A lone tryptophan, set in a loop near the C-terminus, is the most distinctive residue of this otherwise largely helical site. The target is an HPt domain-containing protein from Stappiaceae, and the binder is an 81-residue minibinder. Every structure and binding effect I describe is a computational prediction, not a measurement.

Target sequence: MTDALKTKTAQLVAAYERRLDKDKSELVSSLAAVRNGNATNGFEIVRYIAHRLVGSAHLFGCDDLDLPARTVEKMVDCGADTSLIIQAVNKLVEQIDQSLLAGLEQPDWLDPHAD

Starting binder: QLIEELKFAARRVVAAAEHEEARGGYPPIQRHVLHDAEEVVEIFLLMAGRFSEEDIRSLLKIFEAPIVKEAMRRVLERRRQ

In silico complex, binder last:
Amino acid sequence: MTDALKTKTAQLVAAYERRLDKDKSELVSSLAAVRNGNATNGFEIVRYIAHRLVGSAHLFGCDDLDLPARTVEKMVDCGADTSLIIQAVNKLVEQIDQSLLAGLEQPDWLDPHAD
Amino acid sequence: QLIEELKFAARRVVAAAEHEEARGGYPPIQRHVLHDAEEVVEIFLLMAGRFSEEDIRSLLKIFEAPIVKEAMRRVLERRRQ
Repeated sequence: MTDALKTKTAQLVAAYERRLDKDKSELVSSLAAVRNGNATNGFEIVRYIAHRLVGSAHLFGCDDLDLPARTVEKMVDCGADTSLIIQAVNKLVEQIDQSLLAGLEQPDWLDPHAD
Repeated sequence: QLIEELKFAARRVVAAAEHEEARGGYPPIQRHVLHDAEEVVEIFLLMAGRFSEEDIRSLLKIFEAPIVKEAMRRVLERRRQ
């Protein structure tokens, strides 16, 4: 494994960690917007973030985000009660916090010995 | 497998772009979708040498979507700097 390849992988993982931290902040802000009467845009932002986390979590070894993120996305798409969506978002935020505290594992898709 | 995870991520980005375009486009979400497309492109460019020709072709079909074409253009321009 080259040093350049290892460095670029670490940069992508660090960028993903920064993105998760921003996602957490934006989820919290969007819930505040919902509570203040801007529910349409707030839930669209929540839906988008959940949709993206479903798509990306396995790439970056964050498999624990998959179920909470799918739950949020489905609830918004199905028009679930606001209180249920807020509860699901809070659980997703908690899981993001746990993943960031534990630290993301380096993806092993660059390991030349992974064969 | 990385190729299937990357295809899944790419398809989700394209779906997000289509969903957002259909609802009129909200700039904060549009910027997120473009950034996500760039991330998929960066992983593709980093790992392309490990993919089979068949896998590259299947990814490139997904990459025909306008959001991914724009992301590729932006990623390649940054790499020239």

Each mutant is built on and compared with the reference, meaning the best design so far.

Predicted binding for L2->A with R12->V is far weaker than for the starting reference. In binder helix 1, L2 rests against that tryptophan, target W109. Binder R12 hydrogen-bonds to target H51, lies across V54 and G55, and forms a salt bridge with E73. The shorter replacements plausibly cannot span those distances, but the mutant cannot be placed reliably enough to check.

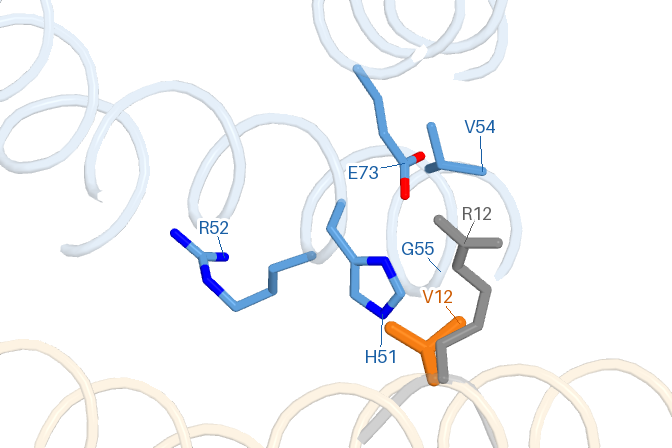
R12->V laid onto the reference pose near target H51, V54, G55 and E73, with the old side chain gray, the new one orange and target residues blue. Here and below, any dashes link polar atoms that lie close in one sampled model; a bond that most other predictions lack is treated as absent in the text.

The E39->H, L46->W mutant is predicted to bind much worse. Both positions lie in binder helix 2, where E39 touches target F60 and L46 sits against target L5 and K8. Tryptophan may be too bulky there, though no trustworthy bound structure emerges.

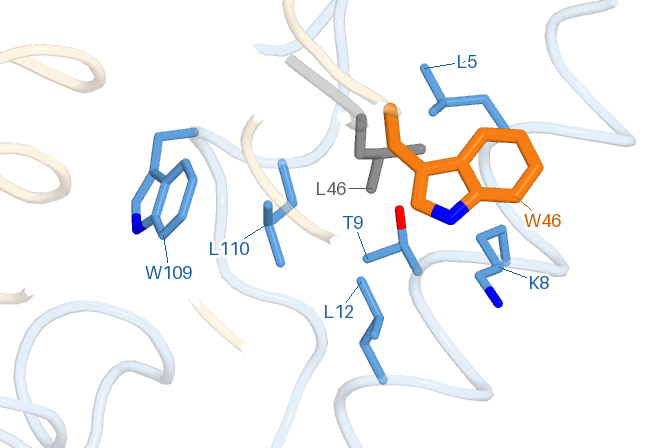
L46->W beside target L5, K8, T9 and W109.

Introduced into the reference, R12->K and R23->L produce a large loss in computed binding. These helix 1 arginines pair with target E73 and E44, respectively. Lysine keeps the charge but lacks arginine's flat, multidentate head, and leucine cannot form a salt bridge. Either could matter, since the mutant's placement is uncertain.

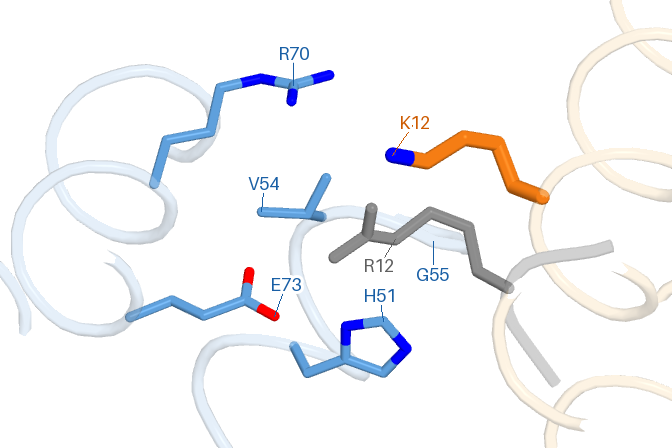
R12->K near target H51, R70 and E73.

Predicted binding after L46->F and R50->V: sharply reduced. Binder R50, in helix 2, donates a hydrogen bond to the backbone of target W109, which a valine side chain cannot do. Phenylalanine meanwhile adds bulk where leucine meets target L5 and K8. There is no dependable model of the new contacts.

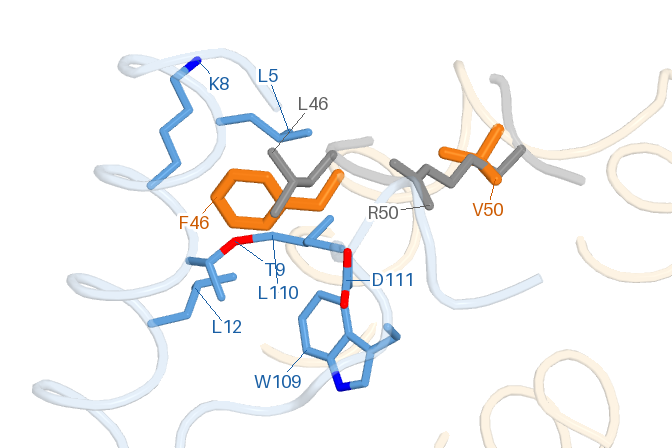
L46->F and R50->V laid onto the reference pose near target L5, K8 and W109.

If H19->R and H35->E are engineered into this binder, the target is expected to find it a much tighter partner. Binder position 19, in helix 1, trades a hydrogen bond to target E44 for a salt bridge, despite lying against the like-charged target R47. Position 35, in helix 2, goes from touching target R19 to pairing with target R52. Better charge matching is a reasonable explanation, though neither mutation is tested alone. Both carry forward into the new reference.

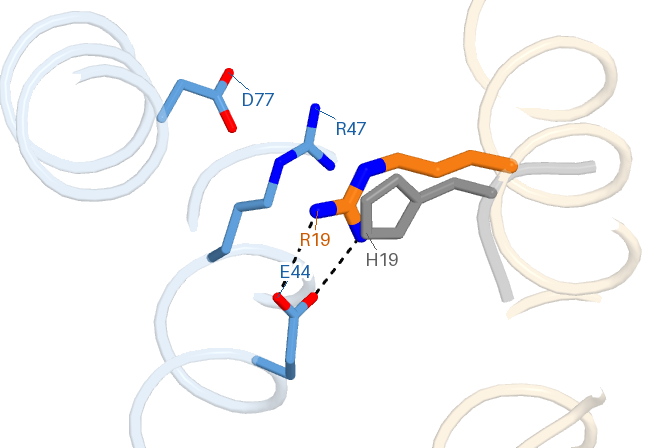
H19->R with target E44, R47 and D77.

Computed binding for I29->R with E39->F comes out below this reference. In helix 2, binder position 29 keeps target Y48 but loses its contact with E44. Binder F39 spreads over target A15, Y16 and F60, giving up the salt bridge that E39 now makes with target R19. The added packing apparently does not cover the losses.

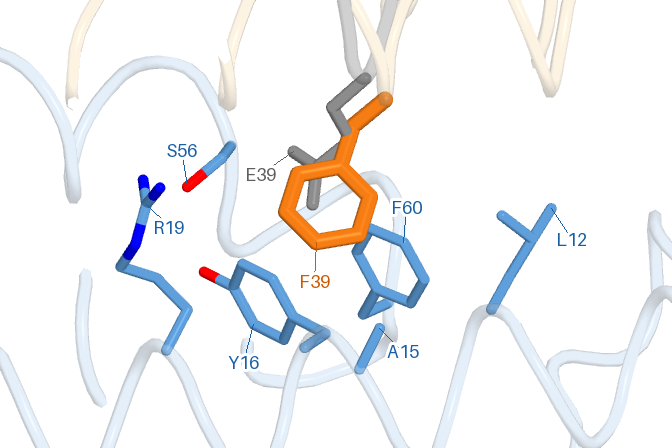
E39->F among target A15, Y16, R19 and F60.

The R12->K, E42->M mutant binds far worse, going by the prediction. Binder E42, in helix 2, only grazes target L12 in the reference, so I suspect the loss of arginine's network around target H51 and E73. With paired mutations and no convincing docked arrangement, that remains an inference.

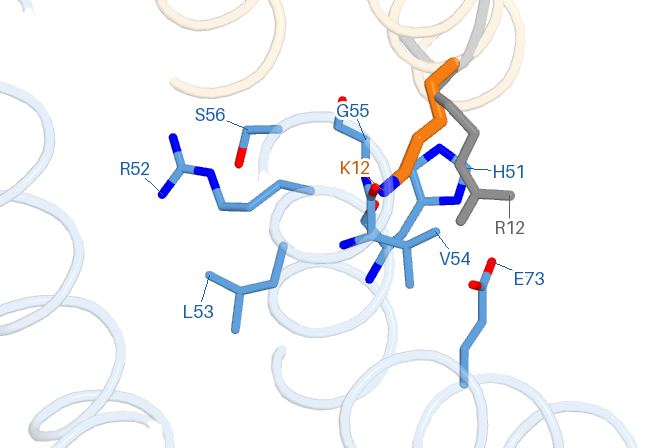
R12->K laid onto the reference pose near target H51, V54, G55 and E73.

Together, Y26->F and R50->V produce a large predicted loss in binding. The binder's loop residue Y26 leans on target I45, whereas F26 finds no lasting contact. Binder position 50 moves from target P112 to K8, Q11 and L12. The binder as a whole sits differently, so this is more than a local swap.

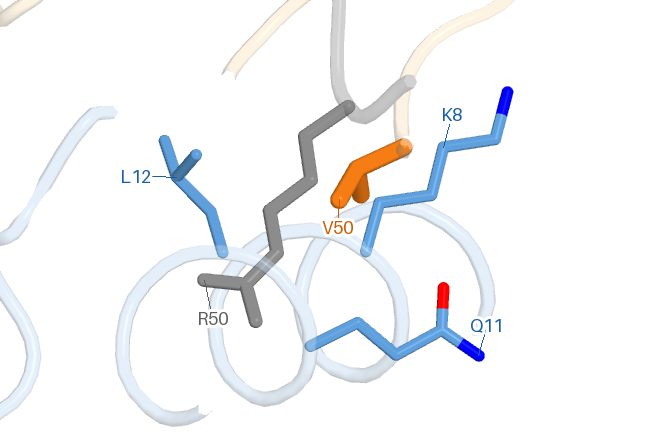
R50->V near target K8, Q11 and L12, with the old binder laid onto the new pose.

Modelled binding after E5->K and M47->A: improved. Binder K5, in helix 1, lies against target H58 and L59 just as glutamate does, while A47, in helix 2, gives up most of methionine's contact with target W109. Elsewhere, binder L6 and A9 now reach target L59, and binder V33 gains a backbone hydrogen bond to target Y48. The mutated residues' own contacts don't explain the gain, although the helices may settle more snugly. This mutant becomes the reference.

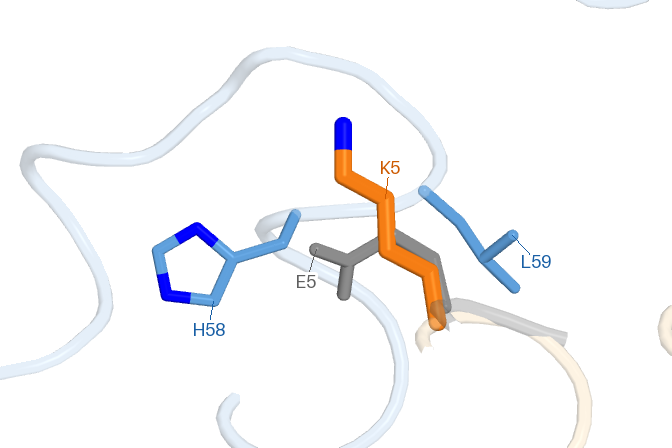
E5->K against target H58 and L59.

Put L6->F and R19->D into helix 1, and the binder is expected to be a looser partner. Binder F6 hardly reaches target L59, which leucine contacts well. Binder D19 loses the salt bridge to target E44 and only brushes R47, as you might expect of a short acid facing a glutamate.

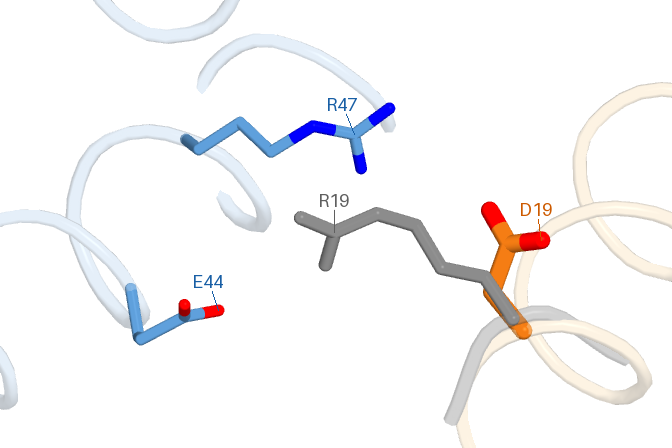
Binder R19->D near target E44 and R47.

Predicted binding strength for R19->Y with R79->E is lower than for the reference. Binder position 79, in helix 4, merely skims target K8 with either side chain. Binder Y19 scarcely meets target E44, and binder H32 loses its hydrogen bond to target E26. The missing salt bridge at position 19 looks the likelier cause.

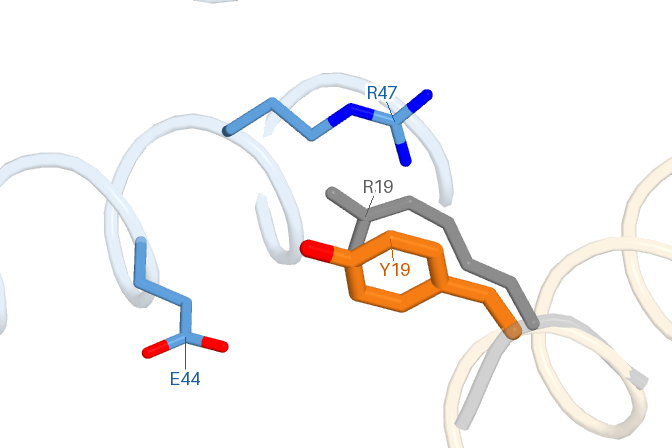
Binder R19->Y near target E44 and R47.

The Q1->H, R12->Y mutant is computed to bind worse. At the binder's N-terminus, H1 gains packing and a backbone hydrogen bond with target D115. Binder Y12 still covers target H51, V54 and G55 and keeps its own backbone hydrogen bond, but arginine's side-chain hydrogen bonds and its salt bridge to target E73 are gone. Covering this patch is apparently only part of the job.

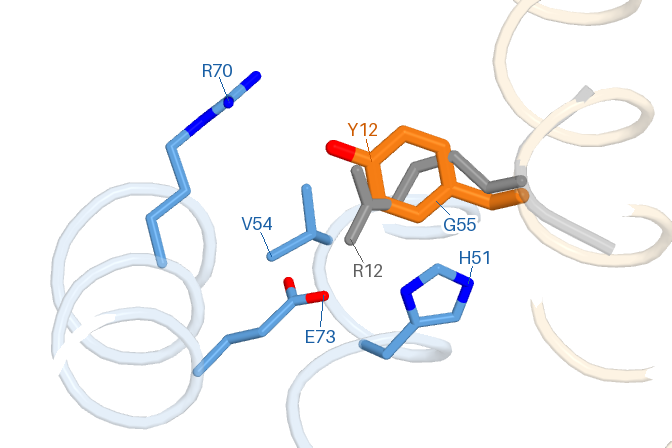
R12->Y with target H51, V54, G55 and E73.

Introducing I29->M and D36->P produces a loss in predicted binding. Binder M29 no longer holds against target E44 and Y48. Binder D36 pairs with target R19 and R52 and hydrogen-bonds to Y48, while proline only touches R52 and may also distort helix 2. Binder E35 picks up a salt bridge to target R19, seemingly without making up the difference.

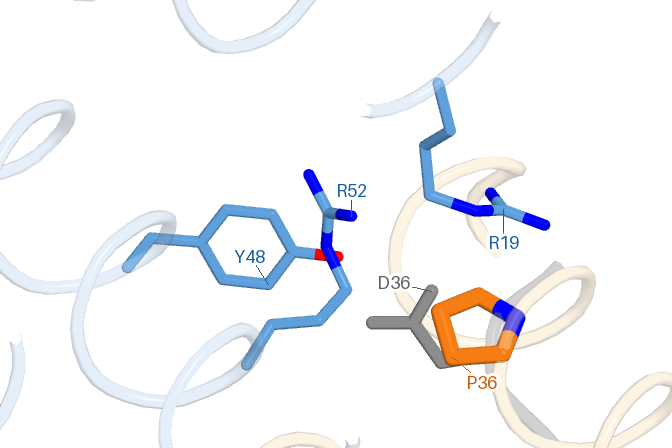
D36->P beside target R19, Y48 and R52.

Computed binding after E42->Q and L46->Y: greatly reduced. In this reference, binder E42 forms a salt bridge with target K8, which neutral glutamine loses. Binder L46 nestles among target L5, K8, T9, W109 and L110. Tyrosine adds hydrogen bonds to T9 and the L110 backbone but stops packing against K8 and W109, which suggests a poorer fit.

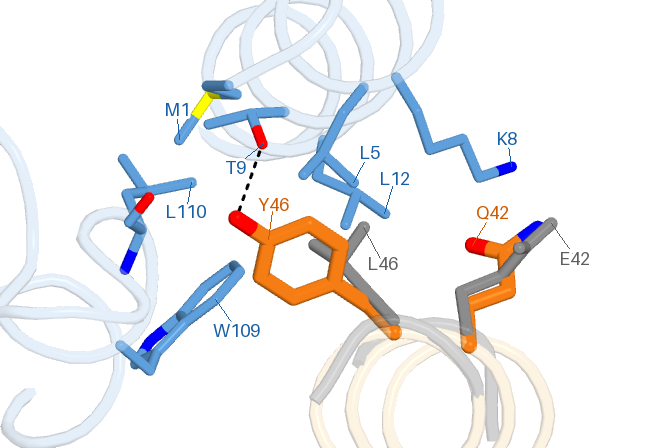
L46->Y and E42->Q near target L5, K8, T9, L12, W109 and L110.

With R12->D and L46->F, the target is predicted to find the binder a far looser partner. Binder D12 still hydrogen-bonds to target H51 but loses V54, G55 and E73, and binder F8 also comes away from target V54 and G55. An acid probably suits the neighbourhood of E73 poorly. Binder F46 keeps most of leucine's contacts, exchanging target T9 for L12, so its share of the loss is unclear.

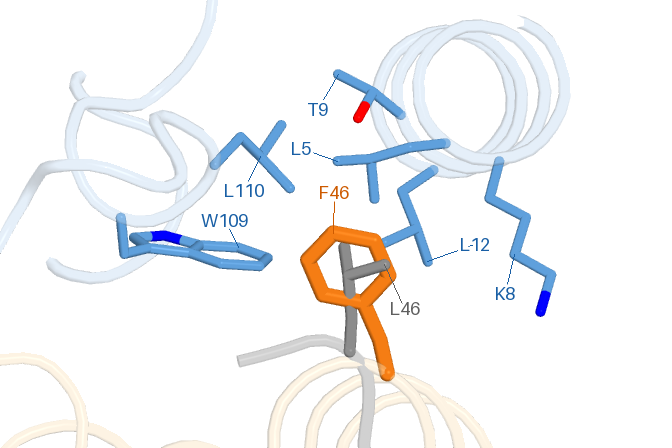
L46->F among target L5, K8, L12, W109 and L110.

Modelled binding for R12->H with E42->V is weaker than for the reference. Binder H12 stays against target H51, V54 and G55, and binder V42 stays against target L12. However, the salt bridges to target E73 and K8 disappear, along with arginine's side-chain hydrogen bonds. Packing alone again seems insufficient.

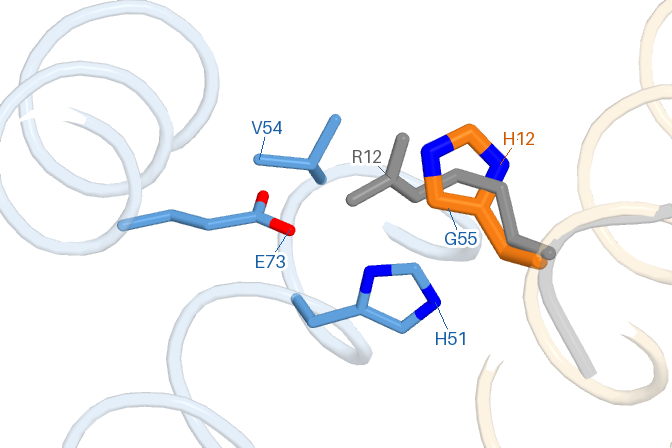
R12->H with target H51, V54, G55 and E73.

The best design overall therefore carries E5->K, H19->R, H35->E and M47->A. It is predicted to bind far better than the start, and its interface is modelled with confidence.

Final binder: QLIEKLKFAARRVVAAAEREEARGGYPPIQRHVLEDAEEVVEIFLLAAGRFSEEDIRSLLKIFEAPIVKEAMRRVLERRRQ

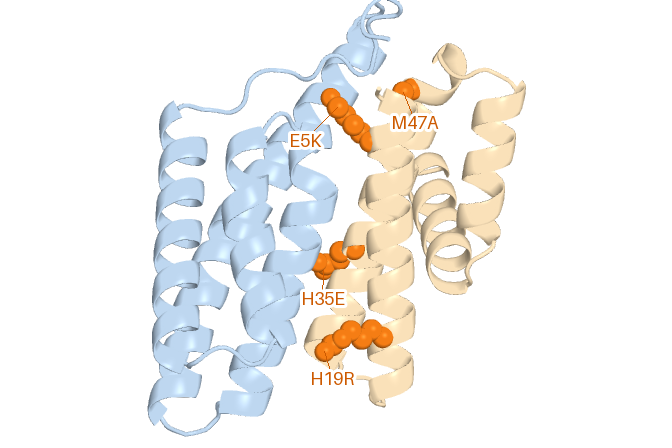
The whole final complex, with the target pale blue, the binder pale orange and the side chains that differ from the start as orange spheres.

For your own design, the predictions favor two helices that combine close packing with well-placed charges. On binder helix 1, keep arginine at 12 to cover target H51, V54 and G55 and reach E73. Every mutant replacing it does worse, even with lysine, though each has a second mutation. Arginines at binder 19 and 23 complement target E44, while binder K5, L6 and A9 gather around target L59.

On helix 2, the models favor acids at 35, 36 and 39 near target R19 and R52, and at 42 opposite target K8. They retain isoleucine at 29 against target Y48, leucine at 46 between the target's first helix and its tryptophan loop, and arginine at 50 to bond with that loop's backbone. Alanine suffices at 47, at least alongside K5. Bearing in mind that all the mutations come in pairs, the predictions argue against aromatics at 46, valine at 50, proline at 36, and trading salt bridges for hydrophobic contact.